Engineer: The target is an endonuclease from Sphingomonadaceae.

Target sequence: MFGRPILSAIPVLIAGAFSAQAQEIQRHERHATLPIVAAVTVPATAETLYLSGEVASLPSGAAHADTPQAYGDTEAQTMIVLRKIEQTLARHGYGLGDVVKLPVFLVGVPERQGRLDMAGFTRGYLRFFGTAEQPNLVARTTVQVAALGNPGYLVEIEAVAAKSRRNGERSPPN

Starting minibinder: MSEEDKEELFAVIREVARERGFSDDDAEMLAKHAIFYSERYDDEEVRNSIIMYAKVVLEVPKDEAKELAEKALKILRRS

Backbone model:
């Protein structure tokens, strides 16, 4: 007889759950034909990591010589450099998907009449960025320089990475 | 996109890559990129991306890159 309705506690869905999206890293204006973005917004609450410029190591079995022949072509050096950057990021709790800025410095090669090998660099870059495994594109600058710190180096790349903190997380002390 | 369509896309690109002295890995990379772009962008953006990739990665002439892009886009939009 007392099957009266229940003040069922209808759960109140809080529509404000999306306010945290304003604190996220935002990648803007995908370039029409290049695998880059025009800009990245990094909110003030994000943690940021700045990497020193990275250069290639000698490949396994290569002659020890300060020549591009020993270090590999622009594509080979790009892949070595980006792998090293990925490893450094991982040691600090970041990944390539967290990279927001990627300055790239290339030396001209005889095969390109003294110009940078953009095709070789781009083949290397596309193995790491804009893939199904790592879909994030970066703000990128690519320039030719007269030389790097060793005559064998054709590629130097630095990276800036950023990631959002989870609510309530604190950065560890230095 | 069906596995059959992915295999057809790869085969079309591989033929061009081999003619230009590039590896099957380079062809696979272009195919994966084309699929990635096709899932996110309109026909004009996908076409332009494939043209750029073919010219830069496979170093094909502009007209050949456009032809490849039209073939690829046809396969990508079939499914």
């Amino acid at each position: 007889m007392f099957g009266r309705p229940i003040l069922s506690a209808i759960p109140v869905l809080i529509a404000g759950a999306f306010s945290a999206q304003a604190q996220e890293i935002q990648r803007h204006e995908r370039h029409a034909t290049l695998p880059i973005v025009a800009a990245v917004t990094v909110p003030a609450t994000a943690e940021t990591l700045y990497l020193s410029g990275e250069v290639a190591s000698l490949p396994s079995g290569a002659a020890h010589a300060d020549t591009p022949q020993a270090y590999g072509d622009t594509e080979a050096q790009t892949m070595i450099v980006l792998r090293k950057i990925e490893q450094t990021l991982a040691r600090h709790g970041y990944g390539l998907g967290d990279v927001v800025k990627l300055p790239v410095f290339l030396v001209g090669v005889p095969e390109r009449q003294g110009r940078l090998d953009m095709a070789g660099f781009t083949r290397g870059y596309l193995r790491f960025f804009g893939t199904a495994e790592q879909p994030n594109l970066v703000a990128r600058t690519t320039v030719q320089v007269a030389a790097l710190g060793n005559p064998g180096y054709l590629v130097e790349i630095e990276a800036v990475a950023a990631k959002s903190r989870r609510n309530g997380e604190r950065s560890p002390p230095n | 996109m069906s596995e059959e369509d992915k295999e057809e896309l790869f085969a079309v690109i591989r033929e061009v890559a081999r003619e230009r002295g590039f590896s099957d890995d380079d062809a696979e990379m272009l195919a994966k990129h084309a699929i990635f772009y096709s899932e996110r962008y309109d026909d004009e953006e996908v076409r332009n991306s494939i043209i750029m990739y073919a010219k830069v990665v496979l170093e094909v002439p502009k007209d050949e890159a456009k032809e490849l892009a039209e073939k690829a886009l046809k396969i990508l939009r079939r499914s």

Analyst: All the structures and binding outcomes here are computed predictions, not measurements.

Engineer: The first step swaps S49->G, M52->W and E59->L in the binder. On helix 3, S49 grazes target R30 and A32, and M52 rests on target T33 and L34. Loop residue E59 forms salt bridges with target R112 and R123 and touches A119. Does the binder stick better?

Analyst: No, predicted binding is far worse, and no reliable bound structure emerges. Glycine may loosen the helix, tryptophan may crowd its site, and leucine cannot form salt bridges, but their effects can't be separated. The starting design remains the baseline.

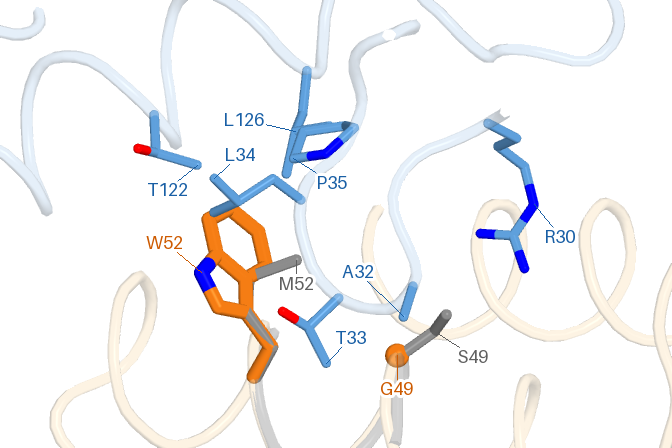
M52->W and S49->G are overlaid on the earlier pose near target R30, A32, T33 and L34, with old side chains gray, new ones orange and target residues blue. Dashes in these pictures mark polar contacts in a single prediction; the text follows the consensus of the predictions, so the two can differ.

Engineer: Next come H33->L, F36->Y and E45->D. On binder helix 2, H33 touches target L126 and hydrogen bonds to the G130 backbone, while F36 meets target P135. Binder E45 pairs with target R30. Is this an upgrade?

Analyst: No, it's a predicted downgrade, with the binder's placement uncertain. Leucine cannot make histidine's hydrogen bond, and the shorter aspartate may struggle to reach R30, though no swap is tested alone.

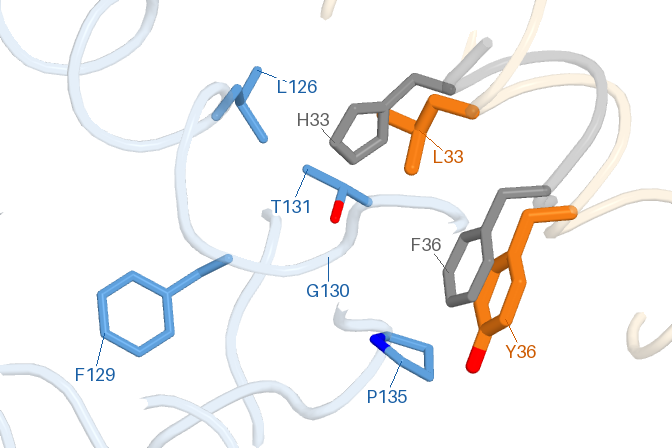
H33->L and F36->Y are shown near target L126, G130 and P135.

Engineer: Binder A31, on helix 2, has no lasting target contact. Does A31->T raise, lower or preserve binding?

Analyst: It preserves predicted binding. Threonine also stays out of the interface, which probably explains the tolerance. Binder M52 picks up target P35, but the swap isn't kept.

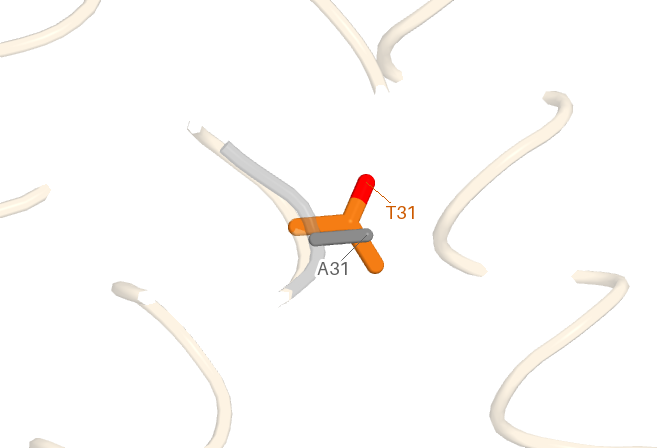
A31->T is shown with no target residue close enough to draw.

Engineer: Binder D25, on helix 2, only brushes target R127. What's the verdict on D25->A?

Analyst: Unfavourable, with weaker predicted binding. Alanine makes no steady contact. Binder F36 and M52 gain some packing, but D26 loses its salt bridge to target R127, M29 leaves target L126, and H33 loses its hydrogen bond. The negative charge near R127 may help position the helix.

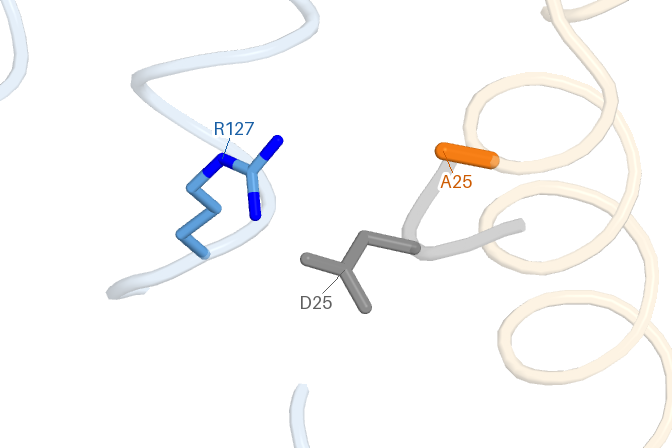
D25->A is shown beside target R127.

Engineer: Binder D26 pairs with target R127 but lies near the like-charged target E75, and binder E45 pairs with target R30. With D26->E and E45->R, does the binder hold on any differently?

Analyst: Yes, it is predicted to lose hold, with no dependable pose. Arginine would plausibly repel R30, and glutamate keeps a negative charge near E75. Either could contribute.

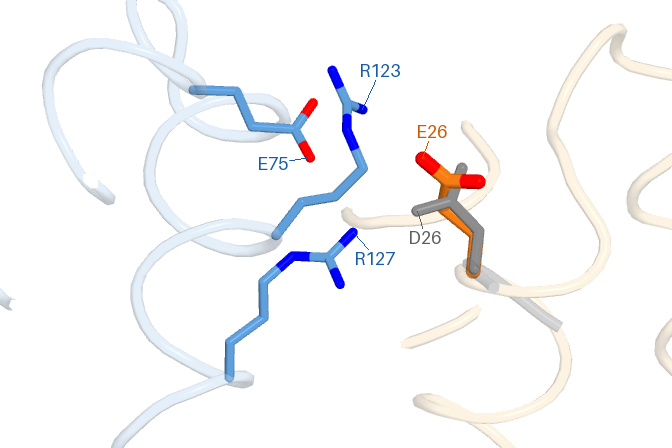
D26->E is shown with target E75, R123 and R127.

Engineer: Binder M29, on helix 2, nestles against target R123, L126 and R127. Tell me if M29->F compromises binding.

Analyst: Yes, modelled binding is compromised. Phenylalanine keeps L126 and R127 but trades R123 for target T131. Binder F36 gains target A132, while binder H33 loses both its packing and its hydrogen bond. The rigid ring seems to disturb a neighbour that flexible methionine accommodates.

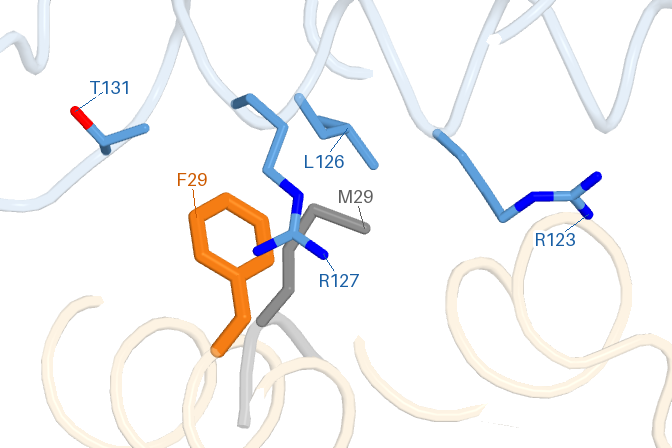
M29->F is shown among target R123, L126, R127 and T131.

Engineer: Now M29->W, at that same site, comes with V57->Q. Binder V57, on helix 3, lies against target R123 and hydrogen bonds to it through its backbone. Does this pair stick better?

Analyst: No, computed binding is much worse, and the contacts can't be read reliably. Tryptophan may be too bulky where phenylalanine already fares poorly, although polar glutamine could also spoil valine's packing.

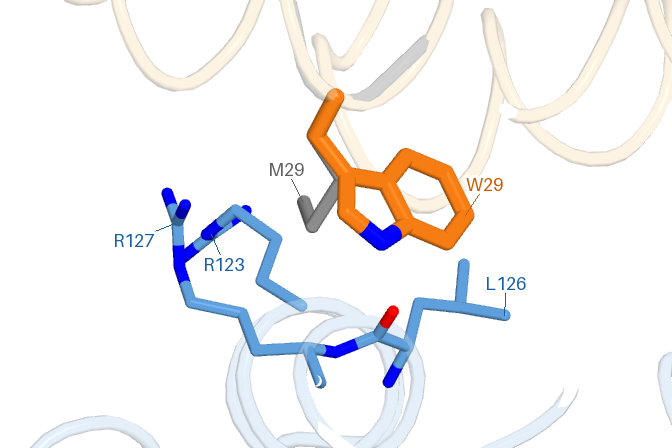
M29->W is overlaid on the earlier pose beside target R123, L126 and R127.

Engineer: Is M29->Y alone an upgrade, replacing the methionine that touches target R123, L126 and R127?

Analyst: No, it's a large predicted downgrade, without a trustworthy pose. Every aromatic tried here accompanies a loss, suggesting that this patch on the target helix suits a slender, flexible side chain.

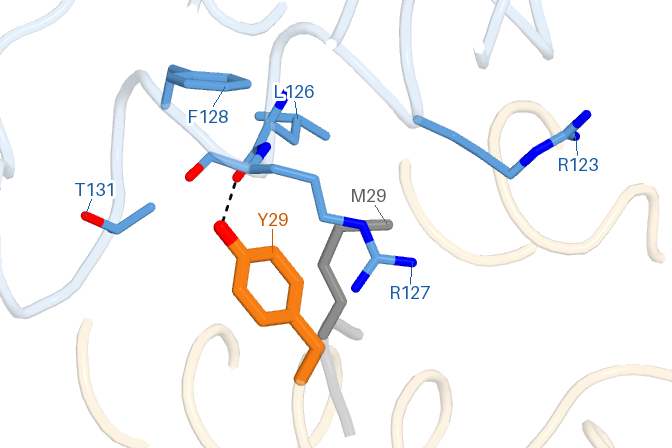
M29->Y is shown near target R123, L126, R127 and F128.

Engineer: Consider F36->Y, E45->D and M52->E. In the baseline, F36 touches target P135, E45 pairs with target R30, and M52 covers target T33 and L34. Is binding raised, lowered or preserved?

Analyst: Lowered sharply in the prediction, with no clear bound arrangement. F36->Y and E45->D also appear in an earlier, milder loss, so putting a charge against nonpolar L34 is a suspect, though it isn't isolated.

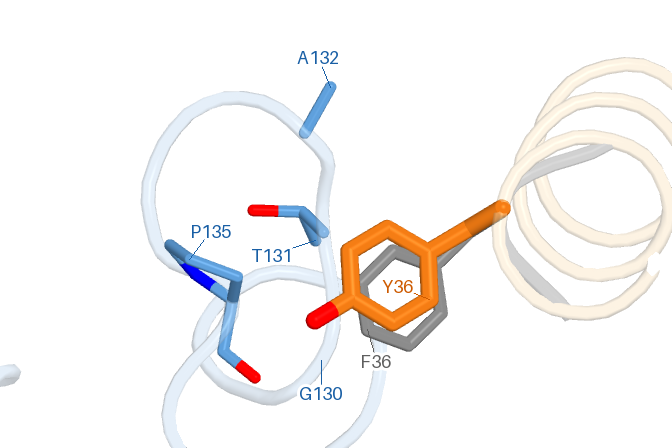
F36->Y is overlaid on the earlier pose near target G130, T131, A132 and P135.

Engineer: What's the verdict on M29->R with M52->N? The first methionine meets target R123, L126 and R127, the second target T33 and L34.

Analyst: Strongly unfavourable, with much weaker predicted binding and an unresolved pose. Both swaps remove hydrophobic packing groups, and arginine brings positive charge toward the target's arginines, so several penalties may add up.

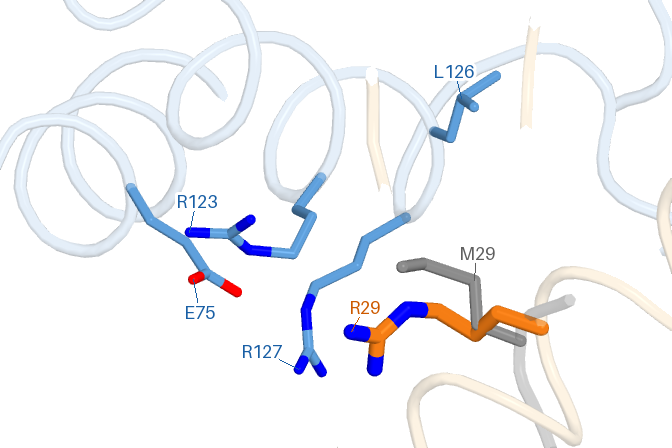
M29->R is shown with target E75, R123, L126 and R127.

Engineer: Still on the starting design, D26 pairs with target R127 near E75, and F36 touches target P135. With D26->N and F36->H, does the hold change?

Analyst: Yes, the binder is predicted to hold on better, and this becomes the baseline. N26 hydrogen bonds to R127, and H36 lies against target T131 and A132. Binder H33 gains T131, while binder Y37 and N48 lose packing against target R30 and T33, respectively. Relief of repulsion from E75 might help, but neither swap can take the credit alone.

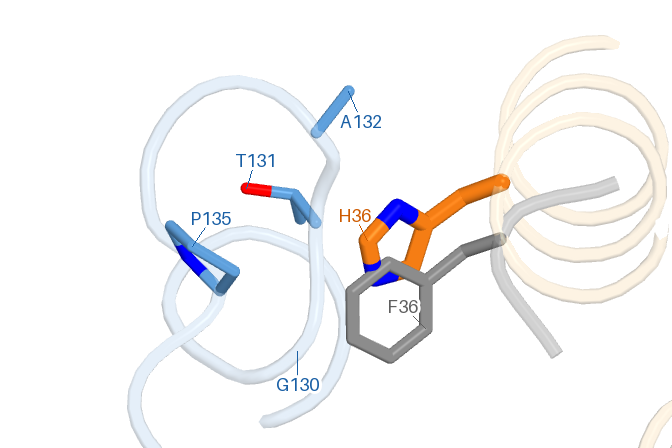
F36->H is shown beside target G130, T131, A132 and P135.

Engineer: Next are F22->L, Y37->H and E59->T. Binder loop residue F22 leans on target R123, Y37 skims target R30, L34 and P35, and E59 bridges to target R112 and R123. Is binding compromised?

Analyst: Yes, severely in the prediction, leaving no credible pose and the baseline unchanged. Threonine is too short and uncharged to replace those salt bridges, a plausible cause, though the other swaps may matter too.

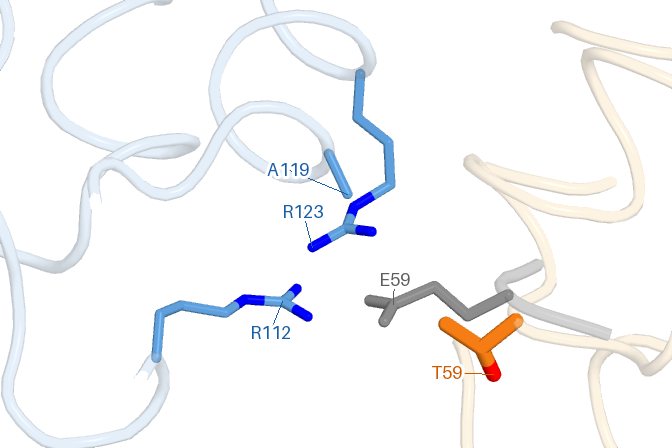
E59->T is overlaid on the earlier pose near target R112, A119 and R123.

Engineer: Now take F22->H, Y37->N and Y41->W. F22 and Y37 have those same contacts, and binder loop residue Y41 both lies against and hydrogen bonds to target R30. Does the binder stick better?

Analyst: Yes, predicted binding improves, and all three swaps enter the baseline. H22 only grazes target R123, N37 has no steady contact, and W41 rests on R30 without the hydrogen bond. Binder M52 gains target P35 as binder Y53 loses it, V57 gains target T122, and E59 loses its R123 bridge. Tryptophan's broad ring may suit arginine's flat, charged end, but this step doesn't isolate it.

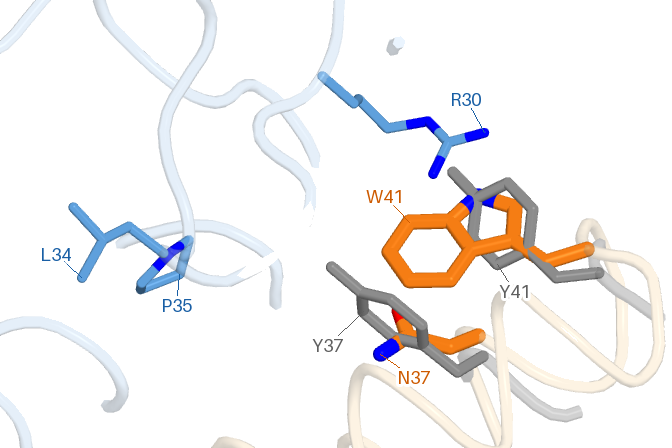
Y41->W and Y37->N are shown with target R30, L34 and P35.

Engineer: Binder H36 touches target T131 and A132. Is H36->F, restoring the starting residue, an upgrade?

Analyst: Yes, it's a predicted upgrade and is carried forward. Phenylalanine spans target G130, T131, A132 and P135, although binder M52 lets go of target L34. The larger, nonpolar ring probably covers this loop better, which cautions against crediting histidine for the earlier gain.

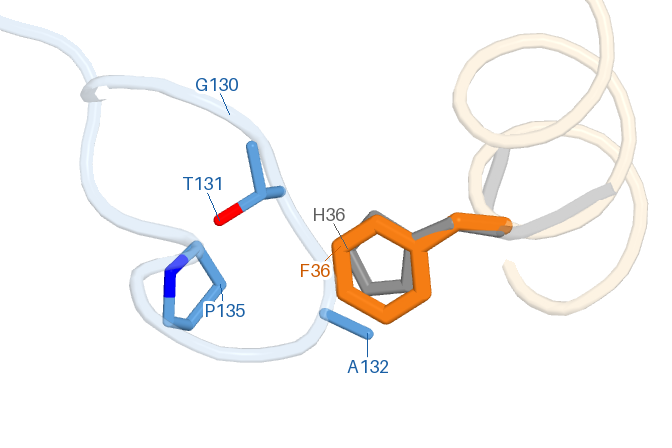
H36->F is shown against target G130, T131, A132 and P135.

Engineer: Binder W41 rests on target R30. Does W41->F raise, lower or preserve binding?

Analyst: It lowers computed binding, so tryptophan stays. Phenylalanine still meets R30, while binder M29 loses contact with target R123. The smaller ring likely offers less surface and a weaker cation–pi attraction to the arginine.

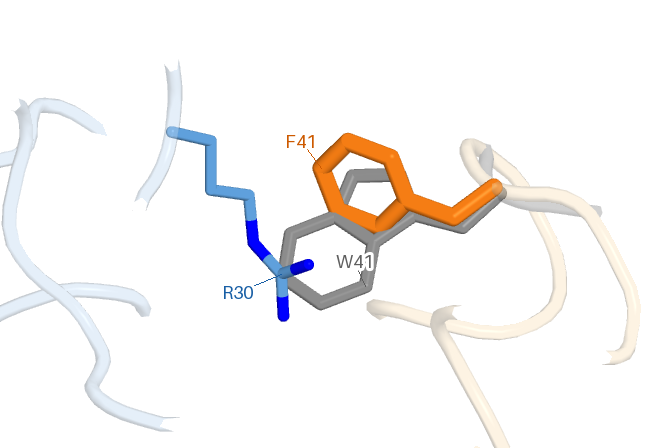
W41->F is shown beside target R30.

Engineer: Binder F36 covers target G130, T131, A132 and P135. What's the verdict on F36->V?

Analyst: Unfavourable, with weaker binding expected. Valine reaches only A132. Binder M52 regains target L34, and binder N26 slips off target R123. Valine is probably too short to span the loop, and it is also less comfortable in a helix.

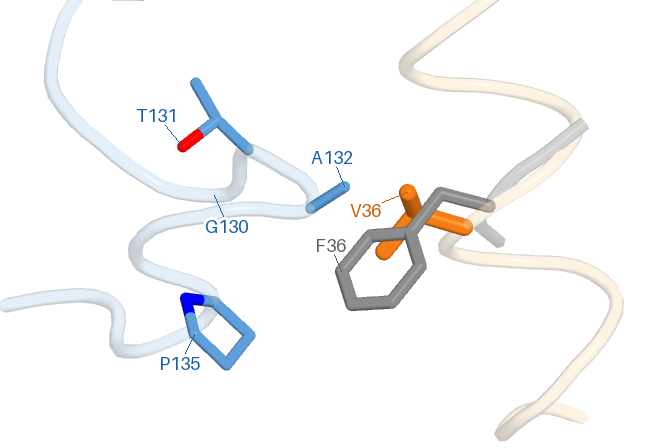
F36->V is shown near target G130, T131, A132 and P135.

Engineer: Binder N26 touches target R123 and hydrogen bonds to target R127. With N26->D, does the binder hold on any differently?

Analyst: Not really; predicted binding is about the same, and N26 stays. Aspartate forms salt bridges with both arginines but sits near target E75, so attraction and repulsion may cancel. With this result and the preference for F36, the earlier gain from D26->N and F36->H has no clear explanation in the contacts.

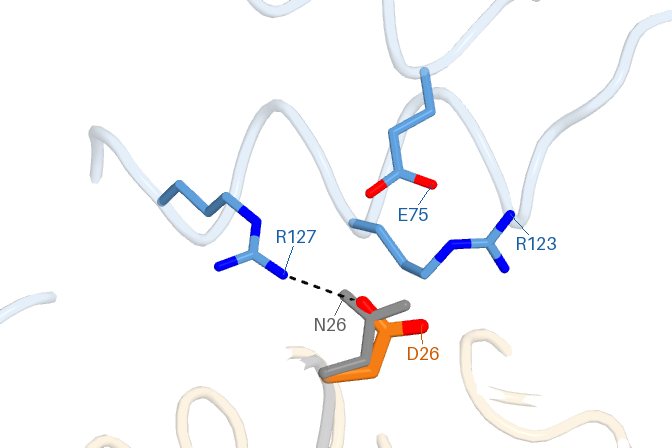
N26->D is shown with target E75, R123 and R127.

Engineer: Which design comes out best overall?

Analyst: The one carrying F22->H, D26->N, Y37->N and Y41->W, with phenylalanine restored at position 36. It is predicted to bind far better than the start, with a confidently modelled interface.

Final sequence: MSEEDKEELFAVIREVARERGHSDDNAEMLAKHAIFNSERWDDEEVRNSIIMYAKVVLEVPKDEAKELAEKALKILRRS

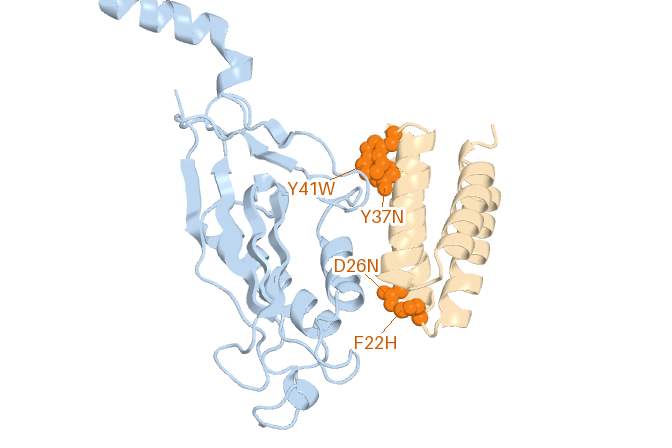
The whole final complex shows the target in pale blue and the binder in pale orange, with side chains that differ from the start as orange spheres.

Engineer: So what does this target want from a binder?

Analyst: The predictions favor aromatic rings against the target's loops: tryptophan at binder position 41 on target R30, and phenylalanine at 36 across target G130, T131, A132 and P135. Against the target helix bearing R123, L126 and R127, they favor flexible methionine at 29, with aspartate at 25 pairing with R127. Position 26 accepts asparagine or aspartate.

Other features rest on modelled contacts and combined swaps, so they are less certain. Binder H33 hydrogen bonds to the target backbone, and acidic E45 and E59 pair with target R30 and R112. Binder M52 packs against target T33 and P35, while binder Y53, V56 and V57 supply nonpolar surface to the target helix.

The predictions argue against aromatics at 29, smaller side chains at 36 or 41, and alanine at 25. More tentatively, they discourage replacing either interface methionine with a polar or charged residue, or giving up the glutamates that face the target's arginines.